Mutating an antibody Fv against an ABM domain-containing protein

A phenylalanine lay amid methionines and glutamines on the helical side of the site, next to a stretch of strands. It belonged to the target, an ABM domain-containing protein from Gammaproteobacteria. All structures and binding effects described here were computed, with no experimental measurements.

Target sequence: MAILELVTFKLAAGISNTEFLAENEKLNNWVKSQPGFEYRALAQAEDGSWTDTVFWQNMENASAAQQSFGEEPSLQGMMKVIDMESVKVDHQQIHTMQAPA

Starting Fv: VH: QVQLVQSGAEVKKPGSSVKVSCKASGGTLSKHWIGWVRQAPGQGLEWVGSVFPSSGATNYARKFQGRVTITADKSSNIAYMELTSLRFEDTAVYYCARLERHEPKKTLKLPSLYIDVWGQGTTVTVSS VL: QSALTQPPSASGSPGQSVTISCTGTYNNIGNYNYVSWYQQHAGKVPKLMIFEDSTRPSGVPDRFSGSKSGNTASLTVSGLQAEDEADYYCSSSDAYFNLQVFGGGTKLTVL

Folding the sequences together gives this model.
């Protein structure tokens, strides 16, 4: 049962978009190797807040990736650039999904 | 059954550093986050931070960022917490803790960590 | 000080029930976060009493129960006994990175 993971957050005080996006490249490389990973989109709203949307094949895959994320040494820099107290996470069952041919 | 055995009491001067060890017996640390909790005299429990021994990944409470280093040697089953630039307010009992993860029964909730094993505590006294 | 608020003290007579509250926010209790409870007798190491809001580990008497509603978690001790006199701490972790947060503690006195 496919899952949409929705994460919203703000950057830590004094962190530029450029600094954050450098750490995001490491996250992109890591997430591509996670079991059940399907798609990811990272977006920023006009107020500067960020939304990270990830599609997983099932909830077991999403949960295992969340555990692996905290344990991954290459992602330690990401943890320093995000305001961790601002992070909100939600998991939703995907009923339909379409992509261009 | 897993036991966490900590190093002995320390008396330190302000401005110095302390390093406390925590050895696991009866099991391995490699699959668990190892955390540190302190308790000043007459005060409550305070989270310091944690390490995942297999990868060396760490998470520190904001209050201790820049002064604490938490490490682990998975081959010897020992975790360490080092606190630098000691102040009188750092006088406390320091506990190591093994964190466990239990999968919730509801399918859309992430599991969380809790402390299932505590070390005996190490008293650190900062005095001049 | 503490992100989770507990009353500093609670009391009851033997055989009564006592409930200790732990109030936080949406981000540290209400959303995904699970609450644990720890018992600490004077001079002793803390002991896990409840995890995942309401689950008792093996060996903890069933007179200890946990619940959560909104941003408030509760520990209830029924059939109060003298050995229940201790400090009680609630704890939560954030939903994503599992950083622990403790309440300030409640000193339970058995009269």

HC and LC denote the binder's heavy and light chains, each numbered sequentially rather than by an antibody scheme. Every design was compared with its parent sequence, the best design up to that point.

The first design carried HC T58->R in CDR-H2, where threonine hydrogen-bonded to target Q76 through both backbone and side chain. In its presence, predicted binding was enhanced. Arginine kept only the backbone bond, while HC R101 gained a hydrogen bond to target Q67 and LC Y26 met target K88. The benefit may have been indirect, since arginine added no contact itself. This design became the parent sequence.

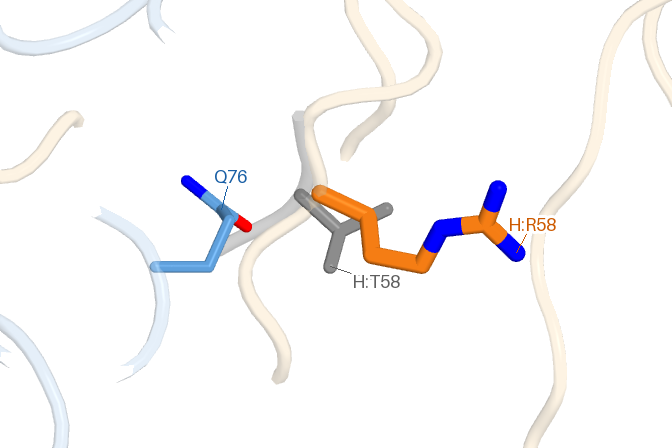
HC T58->R beside target Q76, with the old side chain gray, the new one orange and target residues blue. Throughout, dashed lines are the polar contacts of just the one model drawn; the description keeps to bonds found in a majority of the models.

HC A57->M in CDR-H2 came together with LC Y32->Q in CDR-L1. The alanine had rested against target E71, and the tyrosine against target V89. A computed pass suggested that the pair helped binding. Methionine reached target G70, Q76 and M79, glutamine stayed on V89, and the HC P111 backbone gained a hydrogen bond to target Q66. A longer, flexible side chain plausibly covered more helical surface, but neither mutation could be credited alone. Both were carried forward.

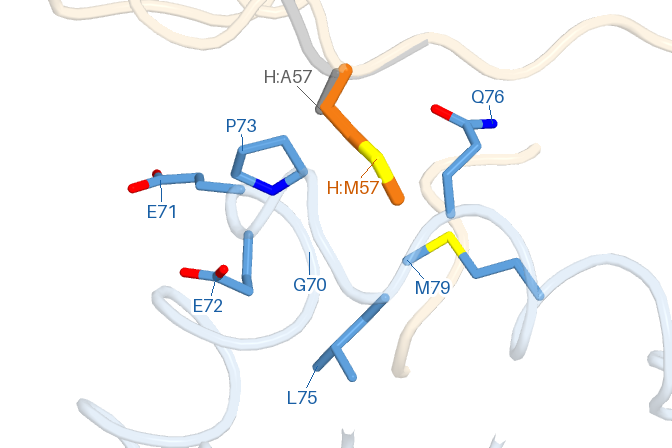
HC A57->M among target G70, E71, Q76 and M79.

LC L99->I changed a CDR-L3 leucine lying against target M84. With isoleucine in place, the binder was predicted to underperform the parent sequence. The M84 contact persisted, so the contacts did not explain the decline. Branching nearer the backbone may have suited the loop less well.

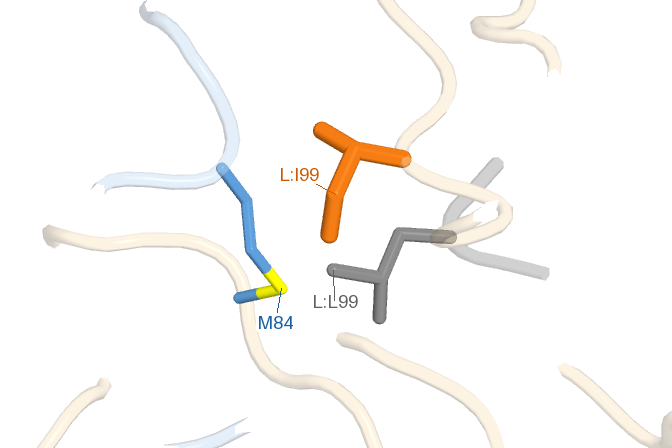
LC L99->I beside target M84.

The next design combined HC R58->L, at the backbone bond to target Q76, with LC Y26->I, where a CDR-L1 tyrosine grazed target K88. Its modelled affinity was much lower than the parent's. Leucine kept the backbone bond, isoleucine made no steady contact, and LC Q32 gained target D90. However, HC R101, HC P111 and LC Y96 lost contacts with target Q67, Q66 and F69, respectively. Either mutation could have unsettled the helical side.

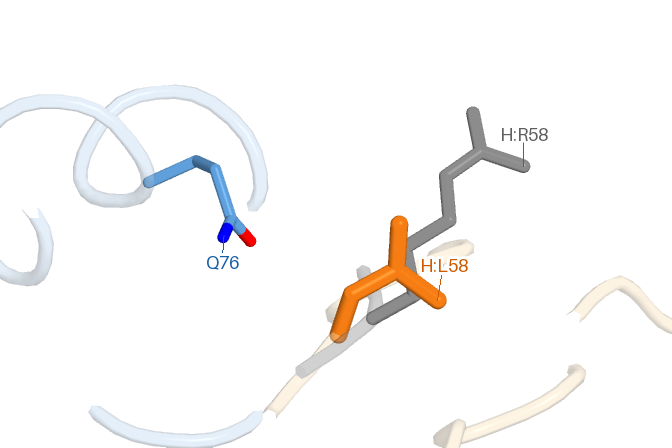
HC R58->L beside target Q76.

HC F52->P and HC S55->A altered CDR-H2 together. Phenylalanine had leaned on target E71, while serine hydrogen-bonded to the E71 backbone and touched target P73. Our calculations indicated that the pair strongly disfavored complex formation. No reliable pose emerged. Losing the ring, losing the hydroxyl or constraining the backbone with proline could each have contributed.

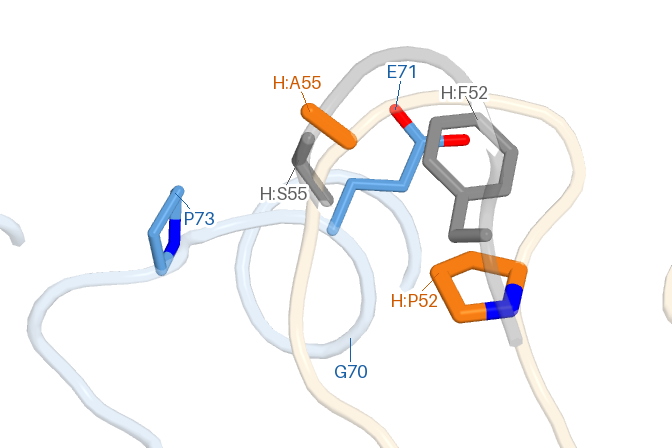
HC S55->A and HC F52->P near target G70, E71 and P73.

LC F97->E replaced a CDR-L3 ring nestled among target F69, M79, M84 and V87. With glutamate present, predicted binding was greatly diminished, and the binder could not be placed confidently. Burying a carboxylate among nonpolar side chains costs it its water without supplying a partner, which was the likely problem.

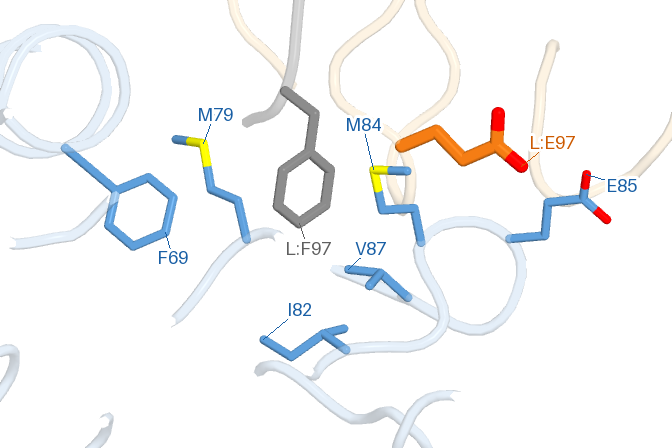
LC F97->E laid onto the parent's pose, among target F69, M79, M84 and V87.

HC T107->M lengthened a CDR-H3 residue that only brushed target M59. In the model, this seemed to hurt binding. Methionine merely skimmed target M1 and Q93. HC L108 and L110 picked up target Q92 and S63, respectively, but HC R101 and E103 lost hydrogen bonds to S63. The loop apparently traded polar contacts for less useful packing.

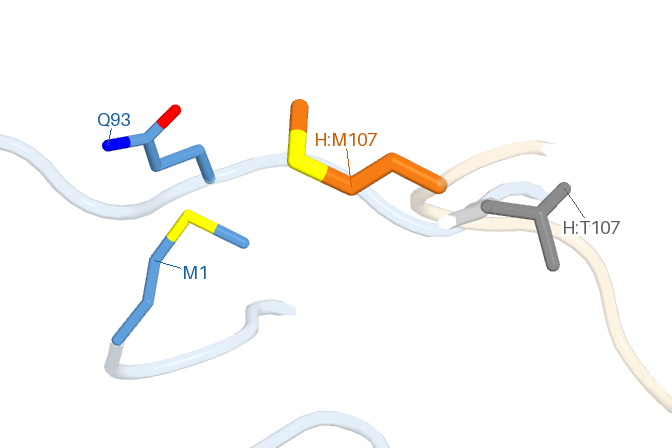
HC T107->M near target M1 and Q93.

HC R101->H changed the CDR-H3 arginine that hydrogen-bonded to target S63, Q66 and Q67. With histidine there, the binder was predicted to fall far behind the parent sequence, and its pose was uncertain. Histidine is shorter and has fewer hydrogen-bond donors, so it probably could not span these helical residues.

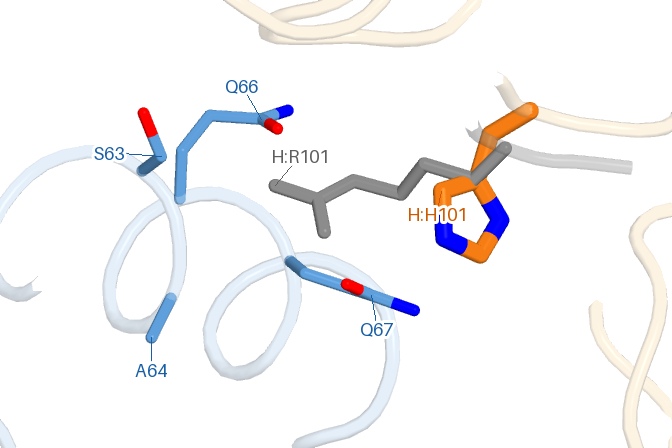
HC R101->H near target S63, Q66 and Q67.

LC N27->R was paired with LC F97->L. The CDR-L1 asparagine had hydrogen-bonded to the backbone of target E85, and the phenylalanine had occupied the nonpolar patch around target F69. The variant's computed affinity was far lower, with no dependable pose. Leucine may have underfilled the patch, or arginine may have disrupted the bond to E85; the design could not separate these effects.

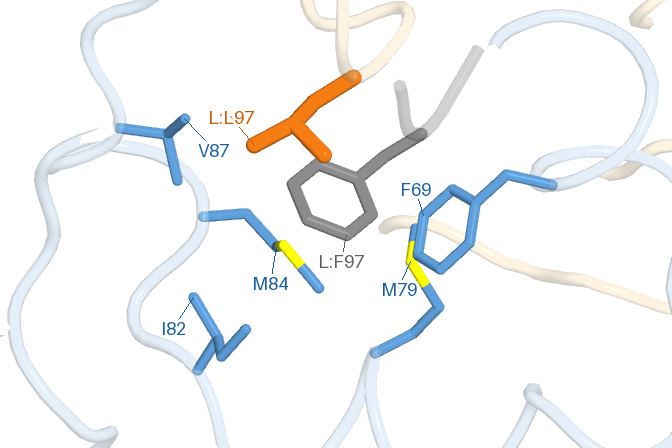
LC F97->L among target F69, M79, M84 and V87.

HC R58->I was a single mutation at the backbone bond to target Q76. By our calculations, it strongly disfavored the complex. That bond survived and HC L110 gained target S63, but HC P111 lost its bond to target Q66. Alongside the leucine design, this suggested that aliphatic side chains suited position 58 poorly, although its own contacts did not show why.

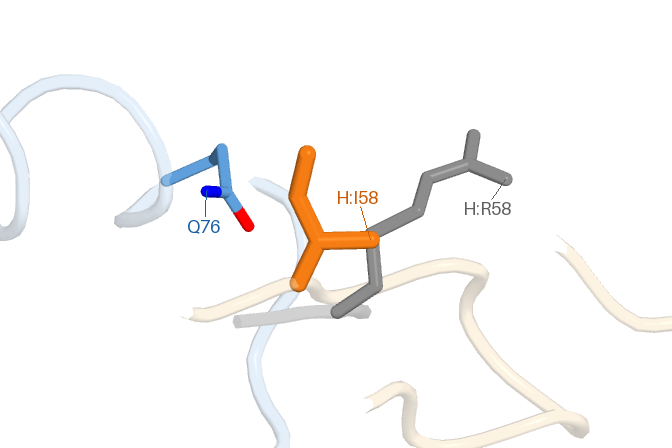
HC R58->I beside target Q76.

LC L99->W put a large ring where leucine touched target M84. In its presence, modelled binding was much weaker. Tryptophan contacted M84 and target E85, HC R62 also reached E85, and the LC Y96 backbone bonded to target Q66. Meanwhile HC R101 lost hydrogen bonds to target S63 and Q67, and HC P111 lost its bond to Q66. The bulk may have shifted the Fv at the expense of CDR-H3.

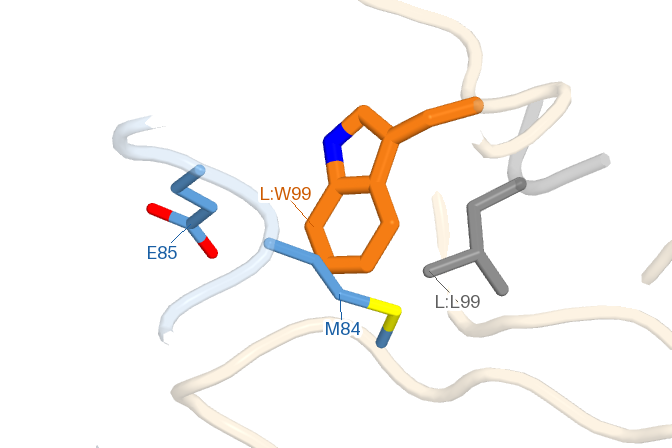
LC L99->W beside target M84 and E85.

LC F97->W enlarged the ring that met target F69, M79, M84 and V87. The prediction was that this hurt binding badly. Tryptophan lost V87 while keeping the others. HC N59 gained M79 and HC L108 gained target Q92, but HC R101 lost bonds to target S63 and Q67, and HC E103 to S63. The patch seemed to demand a particular shape as well as nonpolar character.

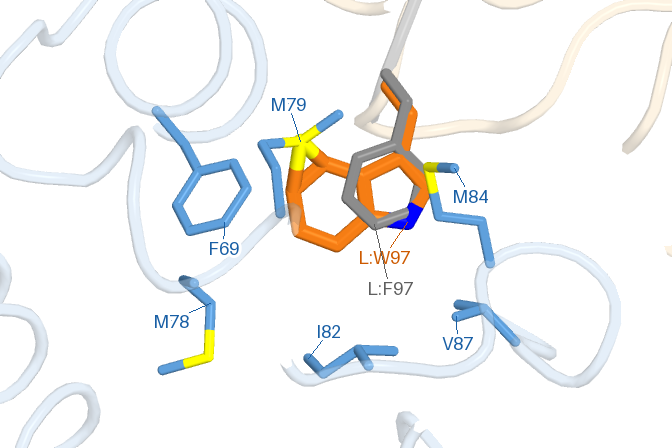
LC F97->W among target F69, M79, M84 and V87.

HC L108->T shortened a CDR-H3 leucine lying on target H91, in a strand. With threonine in place, the binder was expected to perform far worse than the parent sequence, and no convincing pose was found. A small polar side chain probably could not cover the histidine ring as leucine had.

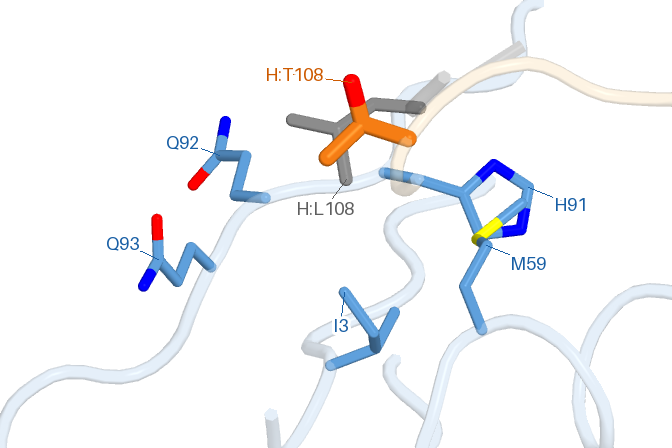
HC L108->T near target H91, Q92 and Q93.

HC M57->L came with LC L99->F. Methionine had lain across target G70, Q76 and M79, and leucine against target M84. Predicted affinity was far below the parent's, and the placement was unreliable. Shorter reach at HC 57 or, as with tryptophan, excess bulk at LC 99 could have been responsible.

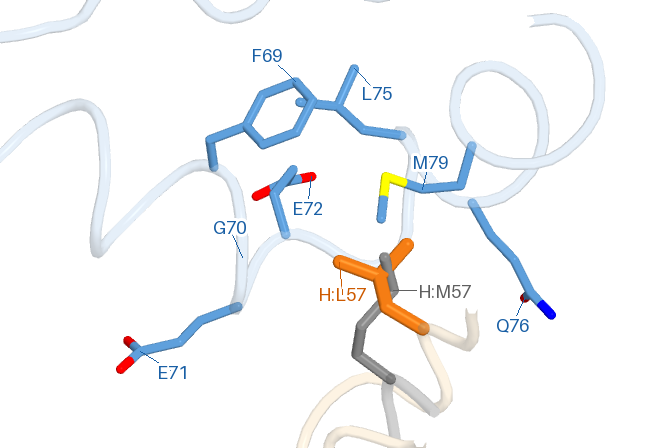
HC M57->L near target G70, Q76 and M79.

HC L110->M changed a CDR-H3 leucine set among target M59, Q66 and H91. The calculations indicated that this strongly disfavored association. Yet methionine kept those neighbors and added target A62 and S63, so the contacts offered no explanation. Touching more residues did not guarantee a better design.

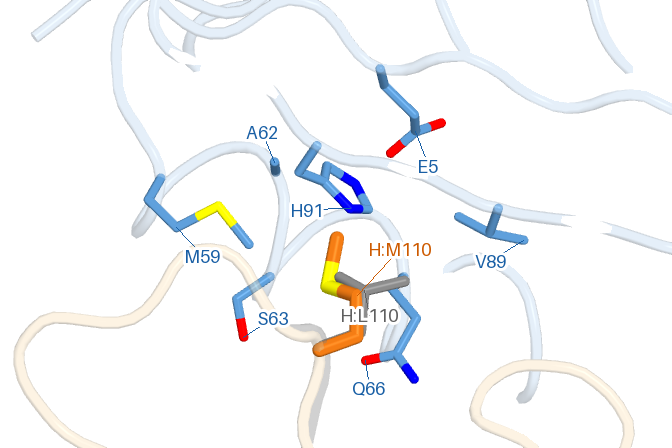
HC L110->M among target M59, A62, S63, Q66 and H91.

HC S55->V replaced the serine that bonded to the target E71 backbone beside target P73. With valine present, predicted binding dropped sharply, and no trustworthy pose remained. Valine, like the alanine tried earlier, has no hydroxyl, suggesting that this hydrogen bond helped anchor CDR-H2.

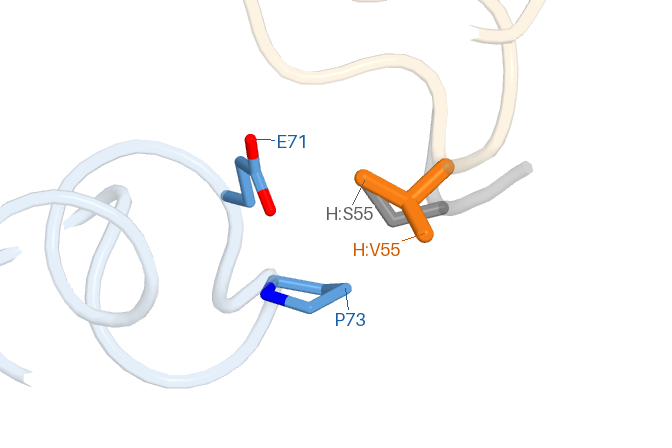
HC S55->V beside target E71 and P73.

HC E103->D shortened a CDR-H3 glutamate hydrogen-bonded to target S63. The computed comparison suggested that it hurt binding. Aspartate had no stable target contact, and bonds from HC R101 to S63 and HC P111 to target Q66 also disappeared. The charge was unchanged, so reach probably mattered.

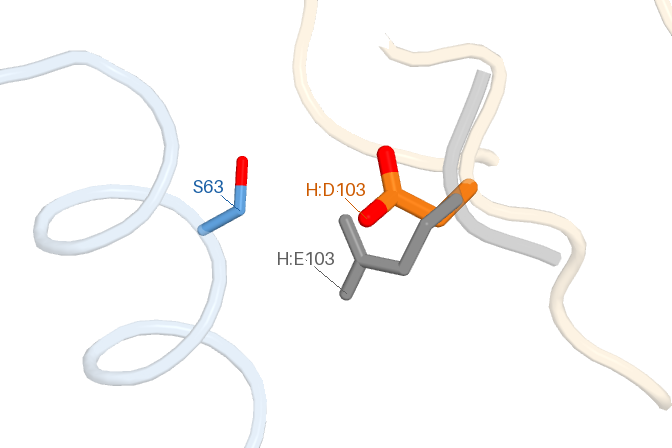
HC E103->D near target S63.

HC W33->H reduced a CDR-H1 ring resting on target G70. With histidine in place, the binder was predicted to outperform the parent sequence. Histidine stayed on G70, HC N59 gained target M79 and HC L110 gained target S63, although HC E103 lost its bond to S63. The smaller ring may have let neighboring loops settle closer. The mutation was kept.

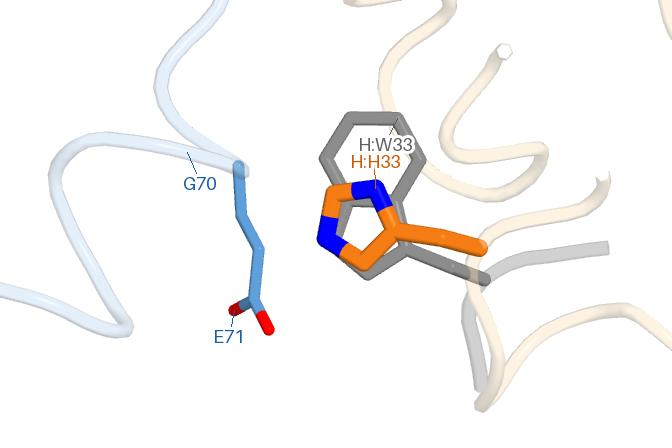
HC W33->H beside target G70 and E71.

That design was the best overall, combining HC W33->H, HC A57->M, HC T58->R and LC Y32->Q. Its predicted binding was far better than the starting Fv's, with moderate confidence in the interface.

Final Fv: VH: QVQLVQSGAEVKKPGSSVKVSCKASGGTLSKHHIGWVRQAPGQGLEWVGSVFPSSGMRNYARKFQGRVTITADKSSNIAYMELTSLRFEDTAVYYCARLERHEPKKTLKLPSLYIDVWGQGTTVTVSS VL: QSALTQPPSASGSPGQSVTISCTGTYNNIGNQNYVSWYQQHAGKVPKLMIFEDSTRPSGVPDRFSGSKSGNTASLTVSGLQAEDEADYYCSSSDAYFNLQVFGGGTKLTVL

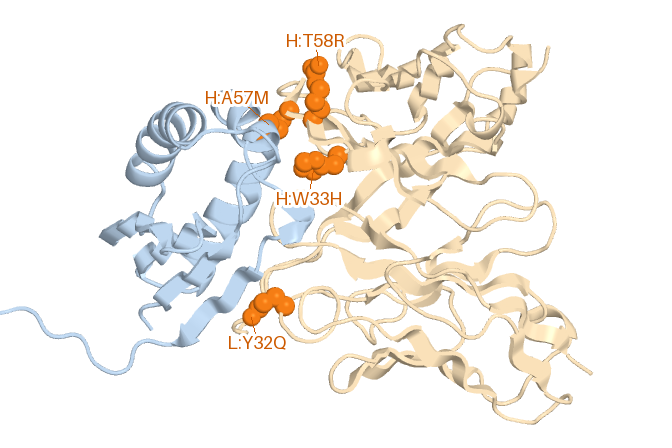
The whole final complex, with the target pale blue, the binder pale orange and side chains that differ from the start as orange spheres.

For this target, the predictions favored phenylalanine at LC 97 in the nonpolar patch of target F69, M79, M84 and V87, with leucine alongside at LC 99. They favored a long hydrogen-bond donor, HC R101, for target S63, Q66 and Q67, and leucines at HC 108 and 110 near target H91. Around target G70 and E71, they preferred a modest ring at HC 33 and a small hydroxyl at HC 55. Arginine was preferred at HC 58 by target Q76, while HC M57 and LC Q32 were supported only as a pair.

The predictions argued against charge or extra bulk at LC 97, large rings at LC 99, aliphatic residues at HC 55 and 58, and shorter side chains at HC 101, 103 and 108. New contacts seldom made up for disturbing the hydrogen bonds between CDR-H3 and the target helix.